Q: What is the target, and where does the binder sit?

A: The target is a bacterial NAD(P)H-dependent oxidoreductase. The binder, a nanobody, is modelled against a strand and the neighboring helices. All structures and effects on binding here are inferred by computation, not observed.

Q: The target sequence is: MKITVLVGNPGAKSRTLALAQSLAEAIVSRLGLDDAAVQTIDLADHASELFDWGSATVSAFNTAVAGSDLVLVASPTYKAAYTGMLKAFLDRYDTNGLAGVIAIPVMTGGSPAHMLAPDTTLRPLLVELGASVPTRSLYVMTSQLDGMDAIFSQWLDANERALAGALRIPA

The starting nanobody is: QVQLQESGGGLVQAGGSLRLSCKASGIIFNEYFMTWYRQAPGKERELVALILSFGFGVTVDSVKGRFTISRDNVQNTVYLEMNNLKPEDTAVYYCNARGLTSSADYWGQGTQVTVSS

How are residues named?

A: Numbering is sequential along each chain, with no antibody scheme. Residues belong to the binder unless marked as the target's. Each step is compared with the template, the best design so far.

Q: What comes of L to Y at position 50 and F to I at position 54?

A: In CDR2, L50 rests on target T57 and A60, and F54 on target K2, A37 and Q39. Predicted binding is essentially unchanged, so the template stays. Y50 keeps only target A60, while I54 keeps all three partners, suggesting that position 54 needs no ring.

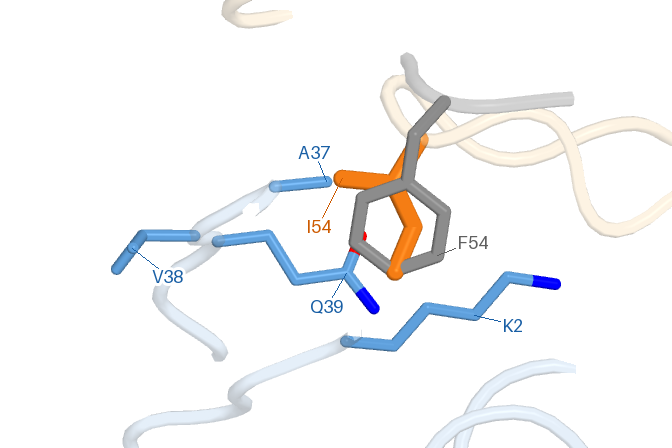
F to I at position 54, with the old side chain gray, the new one orange, and target K2, A37 and Q39 blue. Each close-up shows one of several predicted models, with close polar atoms joined by dashes; the description keeps to bonds found in a majority of the models.

Q: And F to N at position 54, F to R at 56 and S to A at 102?

A: F54 lies by the strand, F56 covers target T63, A64 and G67, and S102 grazes target D45. The step is predicted to be deleterious. No reliable pose emerges, but two polar replacements may cost CDR2 its hydrophobic packing.

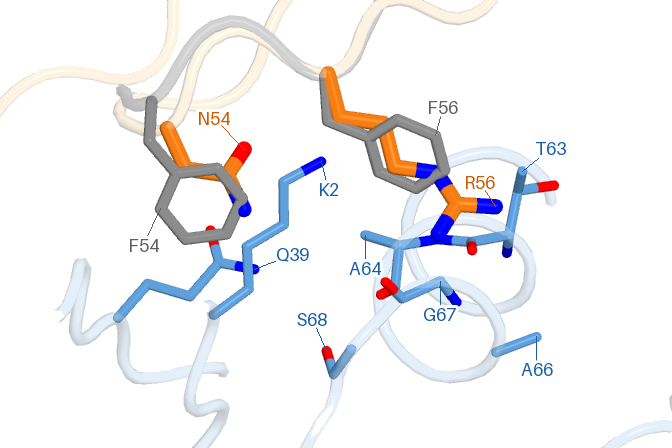
F to R at 56 and F to N at 54, overlaid on the earlier pose near target Q39, T63 and A64.

Q: What about F to L at position 54 and L to M at 100?

A: F54 contacts target K2, A37 and Q39, while L100 in CDR3 hardly reaches target T40. The pair is predicted to boost binding and enters the template. L54 lines target A37, V38 and Q39, and M100 reaches target F61. Flexible methionine plausibly suits that aromatic ring, though either swap could be responsible.

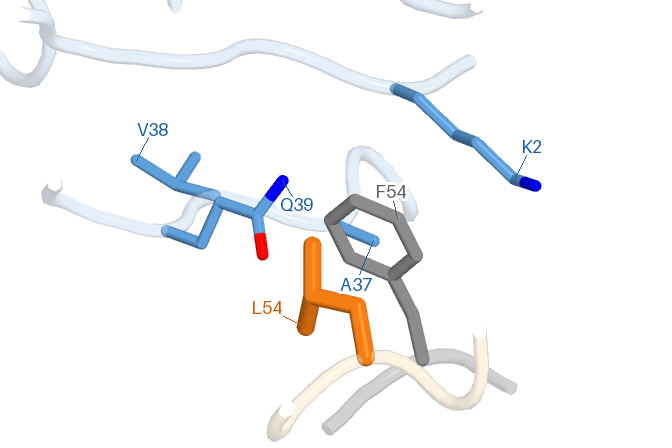
F to L at position 54, beside target A37, V38 and Q39.

Q: How about L to I at position 54, G to S at 99 and M to L at 100?

A: L54 lines the strand, G99 brushes target H46, and M100 meets target F61. Predicted binding is greatly reduced. The binder cannot be placed reliably, so lost methionine packing is only a possible cause.

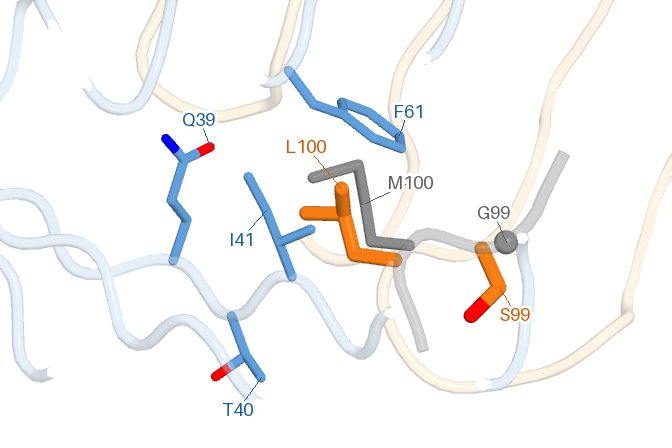
M to L at 100 and G to S at 99, near target I41 and F61.

Q: What follows from V to K at position 58, T to S at 101 and D to N at 105?

A: V58 touches target A60, T101 touches target T40 and D42, and D105 has no stable partner. This design scores far above the template and replaces it. K58 skims target A56 and S59, S101 keeps target T40, and N105 stays free. The M100 backbone gains a hydrogen bond to target H46. These modest changes hardly explain the gain, though added net positive charge may suit a site bearing target D42, D45 and E49.

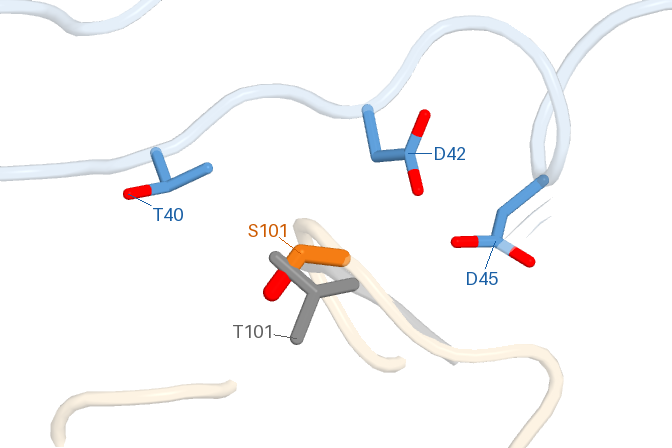
T to S at position 101, beside target T40, D42 and D45.

Q: And M to L at position 100, S to T at 101 and S to G at 102?

A: M100 now nestles against target Q39, I41 and F61, its backbone bonding to target D42 and H46. S101 touches target T40, and the S102 backbone bonds to target D45. The swaps are predicted to diminish binding sharply. There is no dependable pose; leucine may fit less well, and glycine may loosen the loop.

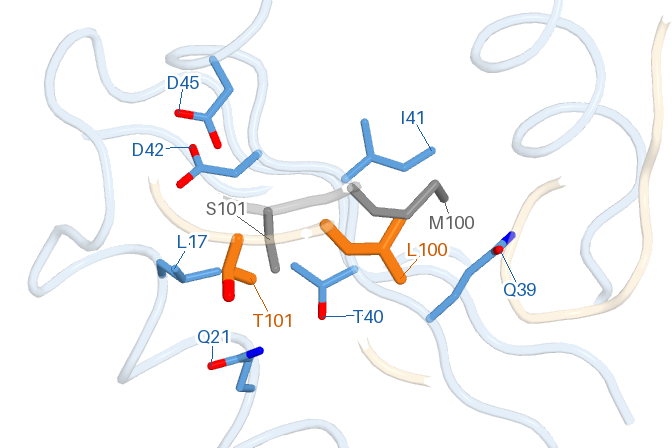
M to L at 100 and S to T at 101, near target T40, I41 and D42.

Q: What of F to T at position 33, L to Y at 50, K to Q at 58 and G to Y at 99?

A: F33 in CDR1 contacts target H46, T57 and F61. L50 meets target A56 and A60, K58 skims that helix, and the G99 backbone bonds to target H46. The variant scores far below the template. Its placement is uncertain, but tyrosine may crowd the spot where glycine fits.

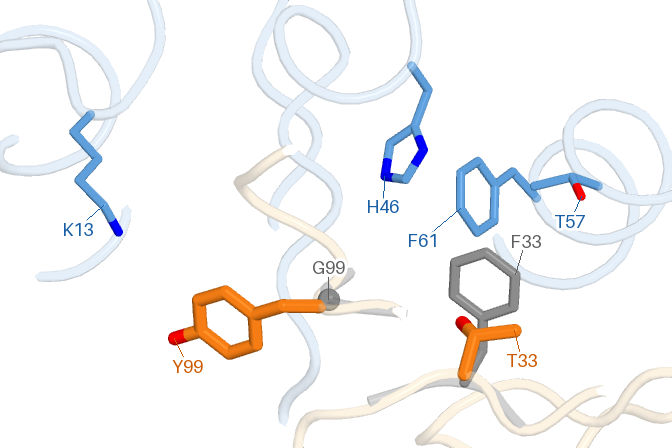
G to Y at 99 and F to T at 33, overlaid on the earlier pose near target H46 and F61.

Q: How do F to S at position 33 and S to Q at 53 fare?

A: F33 leans on target H46, T57 and F61, and S53 grazes target Q39. They are predicted to be strongly deleterious. No pose is trustworthy, though small, polar serine probably cannot replace the ring's packing.

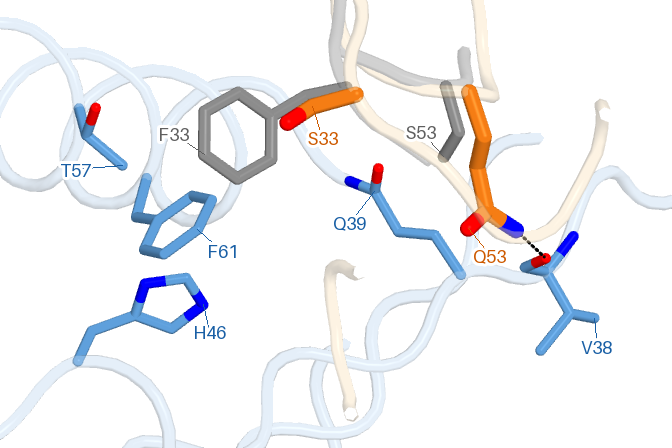
F to S at 33 and S to Q at 53, with target Q39, H46 and F61.

Q: And L to Y at position 54, R to K at 98 and S to Y at 101?

A: L54 and S101 sit along the strand, and R98 forms a salt bridge with target E49. Predicted binding is much reduced. With no credible pose, the cause is open: the tyrosines add bulk, and lysine keeps the charge but changes its geometry.

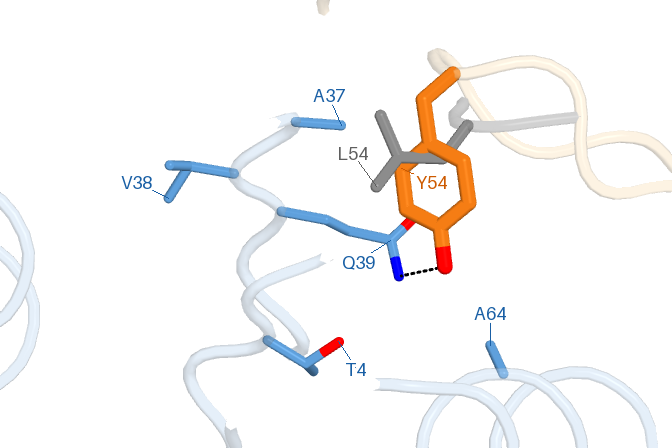
L to Y at position 54, near target A37, V38 and Q39.

Q: What about L to P at position 54 and S to N at 101?

A: L54 spans target A37 to Q39, and S101 meets target T40. The pair scores far below the template. The pose is unresolved; proline may distort CDR2 by restricting its backbone.

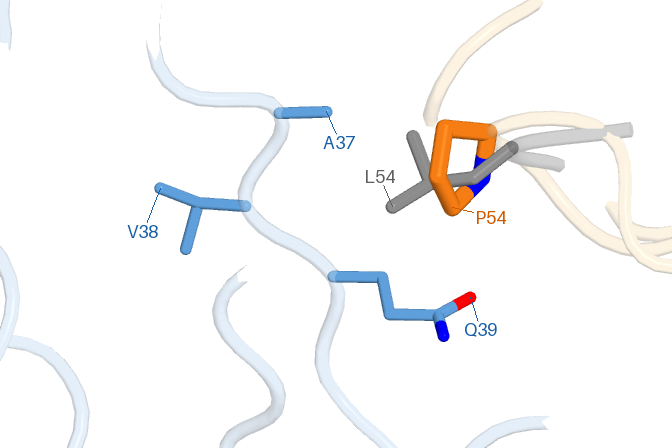
L to P at position 54, beside target A37, V38 and Q39.

Q: What happens with F to Y at position 33, L to I at 54, M to L at 100 and S to W at 101?

A: F33 and M100 share target F61, while L54, M100 and S101 line the strand. The step is predicted to diminish binding greatly. Y33 and I54 keep the old partners, and W101 adds target L17 and D42. L100 retains its backbone bonds but loses target Q39 and I41, which may matter more than the added contacts.

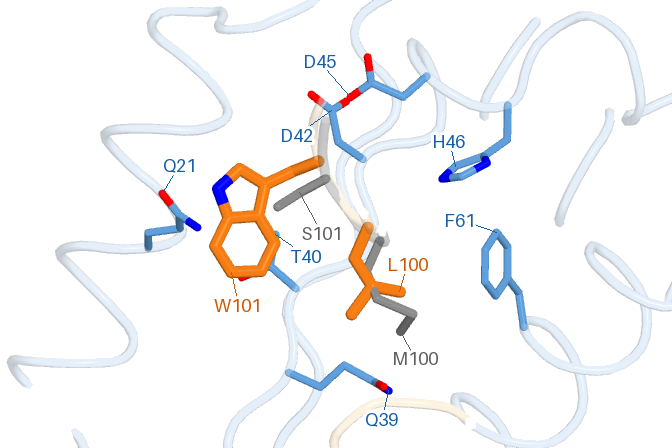
M to L at 100 and S to W at 101, with target Q39, T40, D42 and F61.

Q: And S to H at position 53 with S to E at 101?

A: S53 brushes target Q39, and S101 rests on target T40. Predicted binding is heavily reduced. H53 makes only glancing contact, while E101 and K58 gain hydrogen bonds to target Q21 and S59, respectively. The contacts do not explain the loss, but glutamate may be repelled by target D42 and D45.

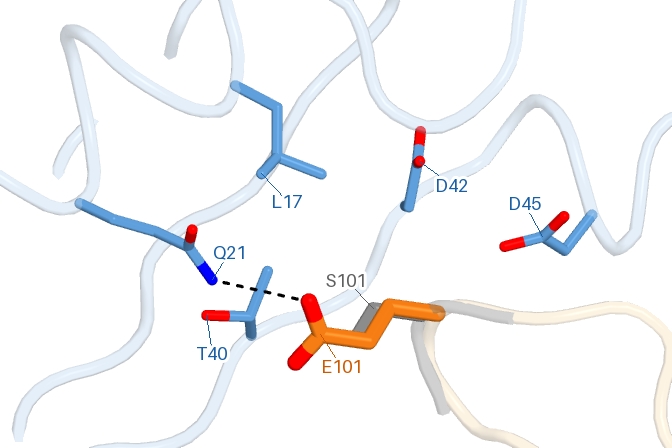
S to E at position 101, near target Q21, T40, D42 and D45.

Q: How about L to E at position 54, R to Q at 98, G to L at 99 and S to D at 101?

A: L54 and S101 touch the strand, R98 pairs with target E49, and G99 bonds to target H46. The set is predicted to be highly deleterious. The binder shifts: E54 forms a salt bridge with target K2, Q98 bonds to target T57, and L99 and D101 lack stable partners. One new salt bridge apparently cannot offset the lost CDR3 contacts.

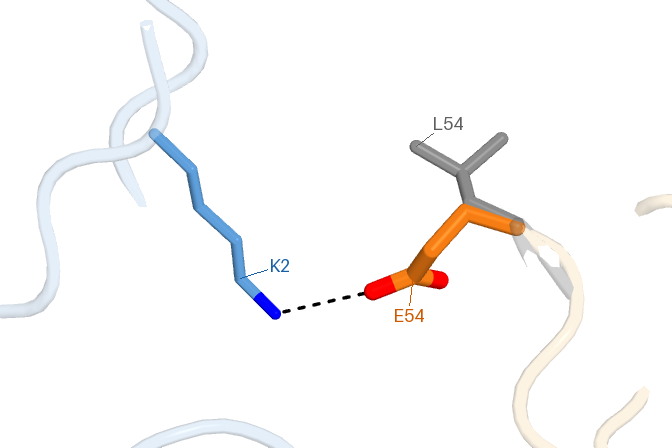
L to E at position 54 near target K2, with the old binder overlaid on the new pose.

Q: What of S to N at position 53, L to I at 54, K to V at 58 and M to L at 100?

A: S53 and K58 touch the target lightly, L54 lines the strand, and M100 bridges the strand and target F61. This variant scores far below the template. N53 remains peripheral, I54 loses target V38, and V58 meets target A60. L100 keeps only its backbone bond to target H46, and G99 loses its own, suggesting a poorly seated CDR3.

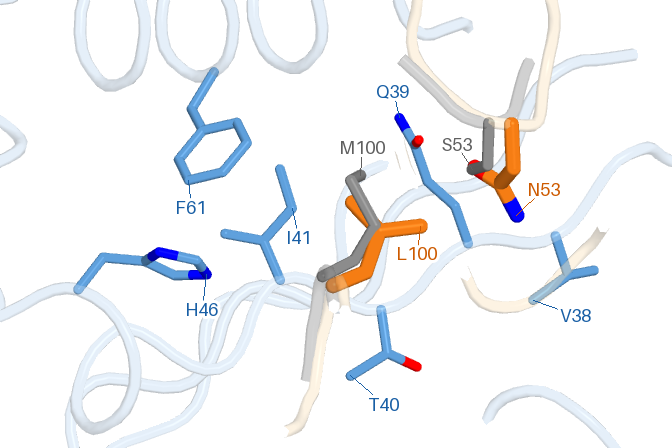
M to L at 100 and S to N at 53, near target Q39, I41 and F61.

Q: And F to Y at position 56, G to D at 99 and S to Y at 103?

A: F56 has no lasting contact in this template, G99 bonds to target H46, and S103 grazes target D45. The swaps are predicted to diminish binding severely. No firm pose results; aspartate may be too large or too negative here.

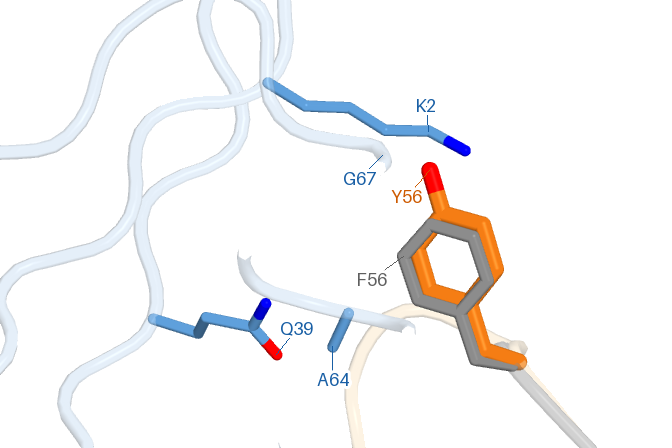
F to Y at position 56, overlaid on the earlier pose near target A64 and G67.

Q: What about N to K at position 30, F to I at 33, F to I at 56 and S to N at 102?

A: N30 and F56 lack steady partners, F33 touches target H46, T57 and F61, and S102 bonds to target D45. Predicted binding is improved, and all four swaps join the template. I56 settles on target A60, T63 and A64, and K58 now lies against target S59 and A60. I33 keeps only target F61, N102 preserves the backbone bond, and K30 stays free. A closer fit of CDR2 to the helix may explain the gain, though no swap is isolated.

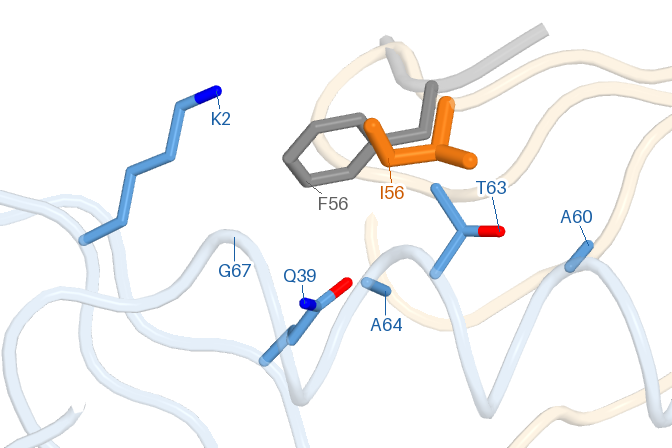
F to I at position 56, beside target A60, T63 and A64.

Q: And I to F at position 33, K to V at 58, M to L at 100 and N to S at 102?

A: I33 and M100 share target F61, K58 hydrogen-bonds to target T63, and N102 bonds to target D45. Predicted binding is sharply reduced. F33 regains target H46 and T57, and S102 keeps the backbone bond. However, V58 touches only target A60 and L100 loses target Q39 and I41, both plausible costs.

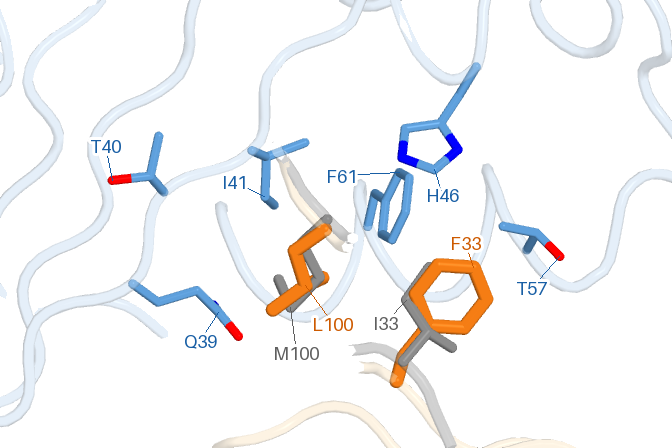
M to L at 100 and I to F at 33, with target Q39, I41, H46 and F61.

Q: How do L to M at position 50, K to L at 58 and N to E at 102 fare?

A: L50 touches target A56 and T57, K58 meets target S59, A60 and T63, and N102 bonds to target D45. The step is predicted to be strongly deleterious. No pose is reliable, but removing lysine and adding glutamate may disfavor this acidic site.

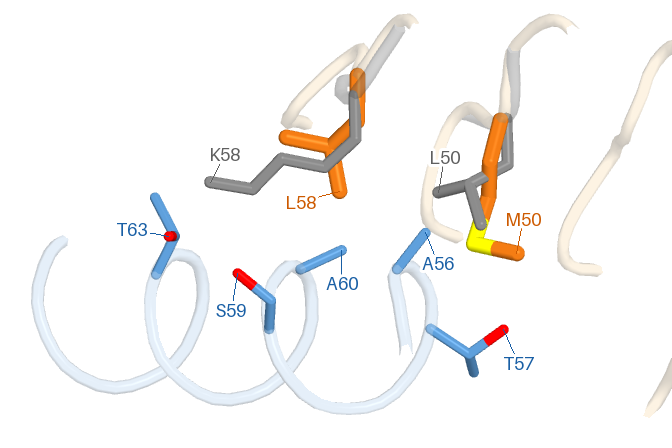
K to L at 58 and L to M at 50, overlaid on the earlier pose near target A56, S59 and T63.

Q: Which design comes out best?

A: The current template, which scores far above the start. It carries K30, I33, L54, I56, K58, M100, S101, N102 and N105.

Its sequence is: QVQLQESGGGLVQAGGSLRLSCKASGIIFKEYIMTWYRQAPGKERELVALILSLGIGKTVDSVKGRFTISRDNVQNTVYLEMNNLKPEDTAVYYCNARGMSNSANYWGQGTQVTVSS

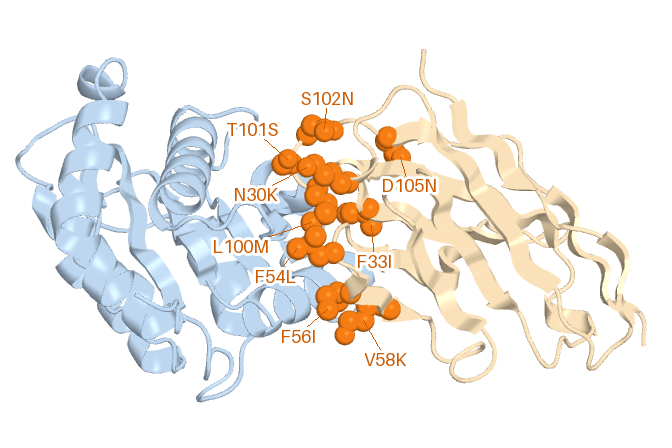
The final complex, with the target pale blue, the binder pale orange, and side chains that differ from the start as orange spheres.

Q: What does this target want from a binder?

A: Since the swaps come in groups, single-position preferences are inferences. In CDR3, the predictions favor methionine at 100, against target Q39, I41 and F61; every step restoring leucine scores far below its template. They also favor arginine at 98 for target H46 and E49, glycine at 99 and a small serine at 101, with the loop's backbone bonding to target D42, D45 and H46.

Elsewhere they favor aliphatic side chains: isoleucine at 33 on target F61, leucine at 54 on the strand, and leucines at 50 and 52 with isoleucine at 56 along the helix, where lysine at 58 reaches target T63. They disfavor designs with acidic residues at 99, 101 or 102, bulk at 99 or 101, small polar residues at 33, and proline or polar residues at 54.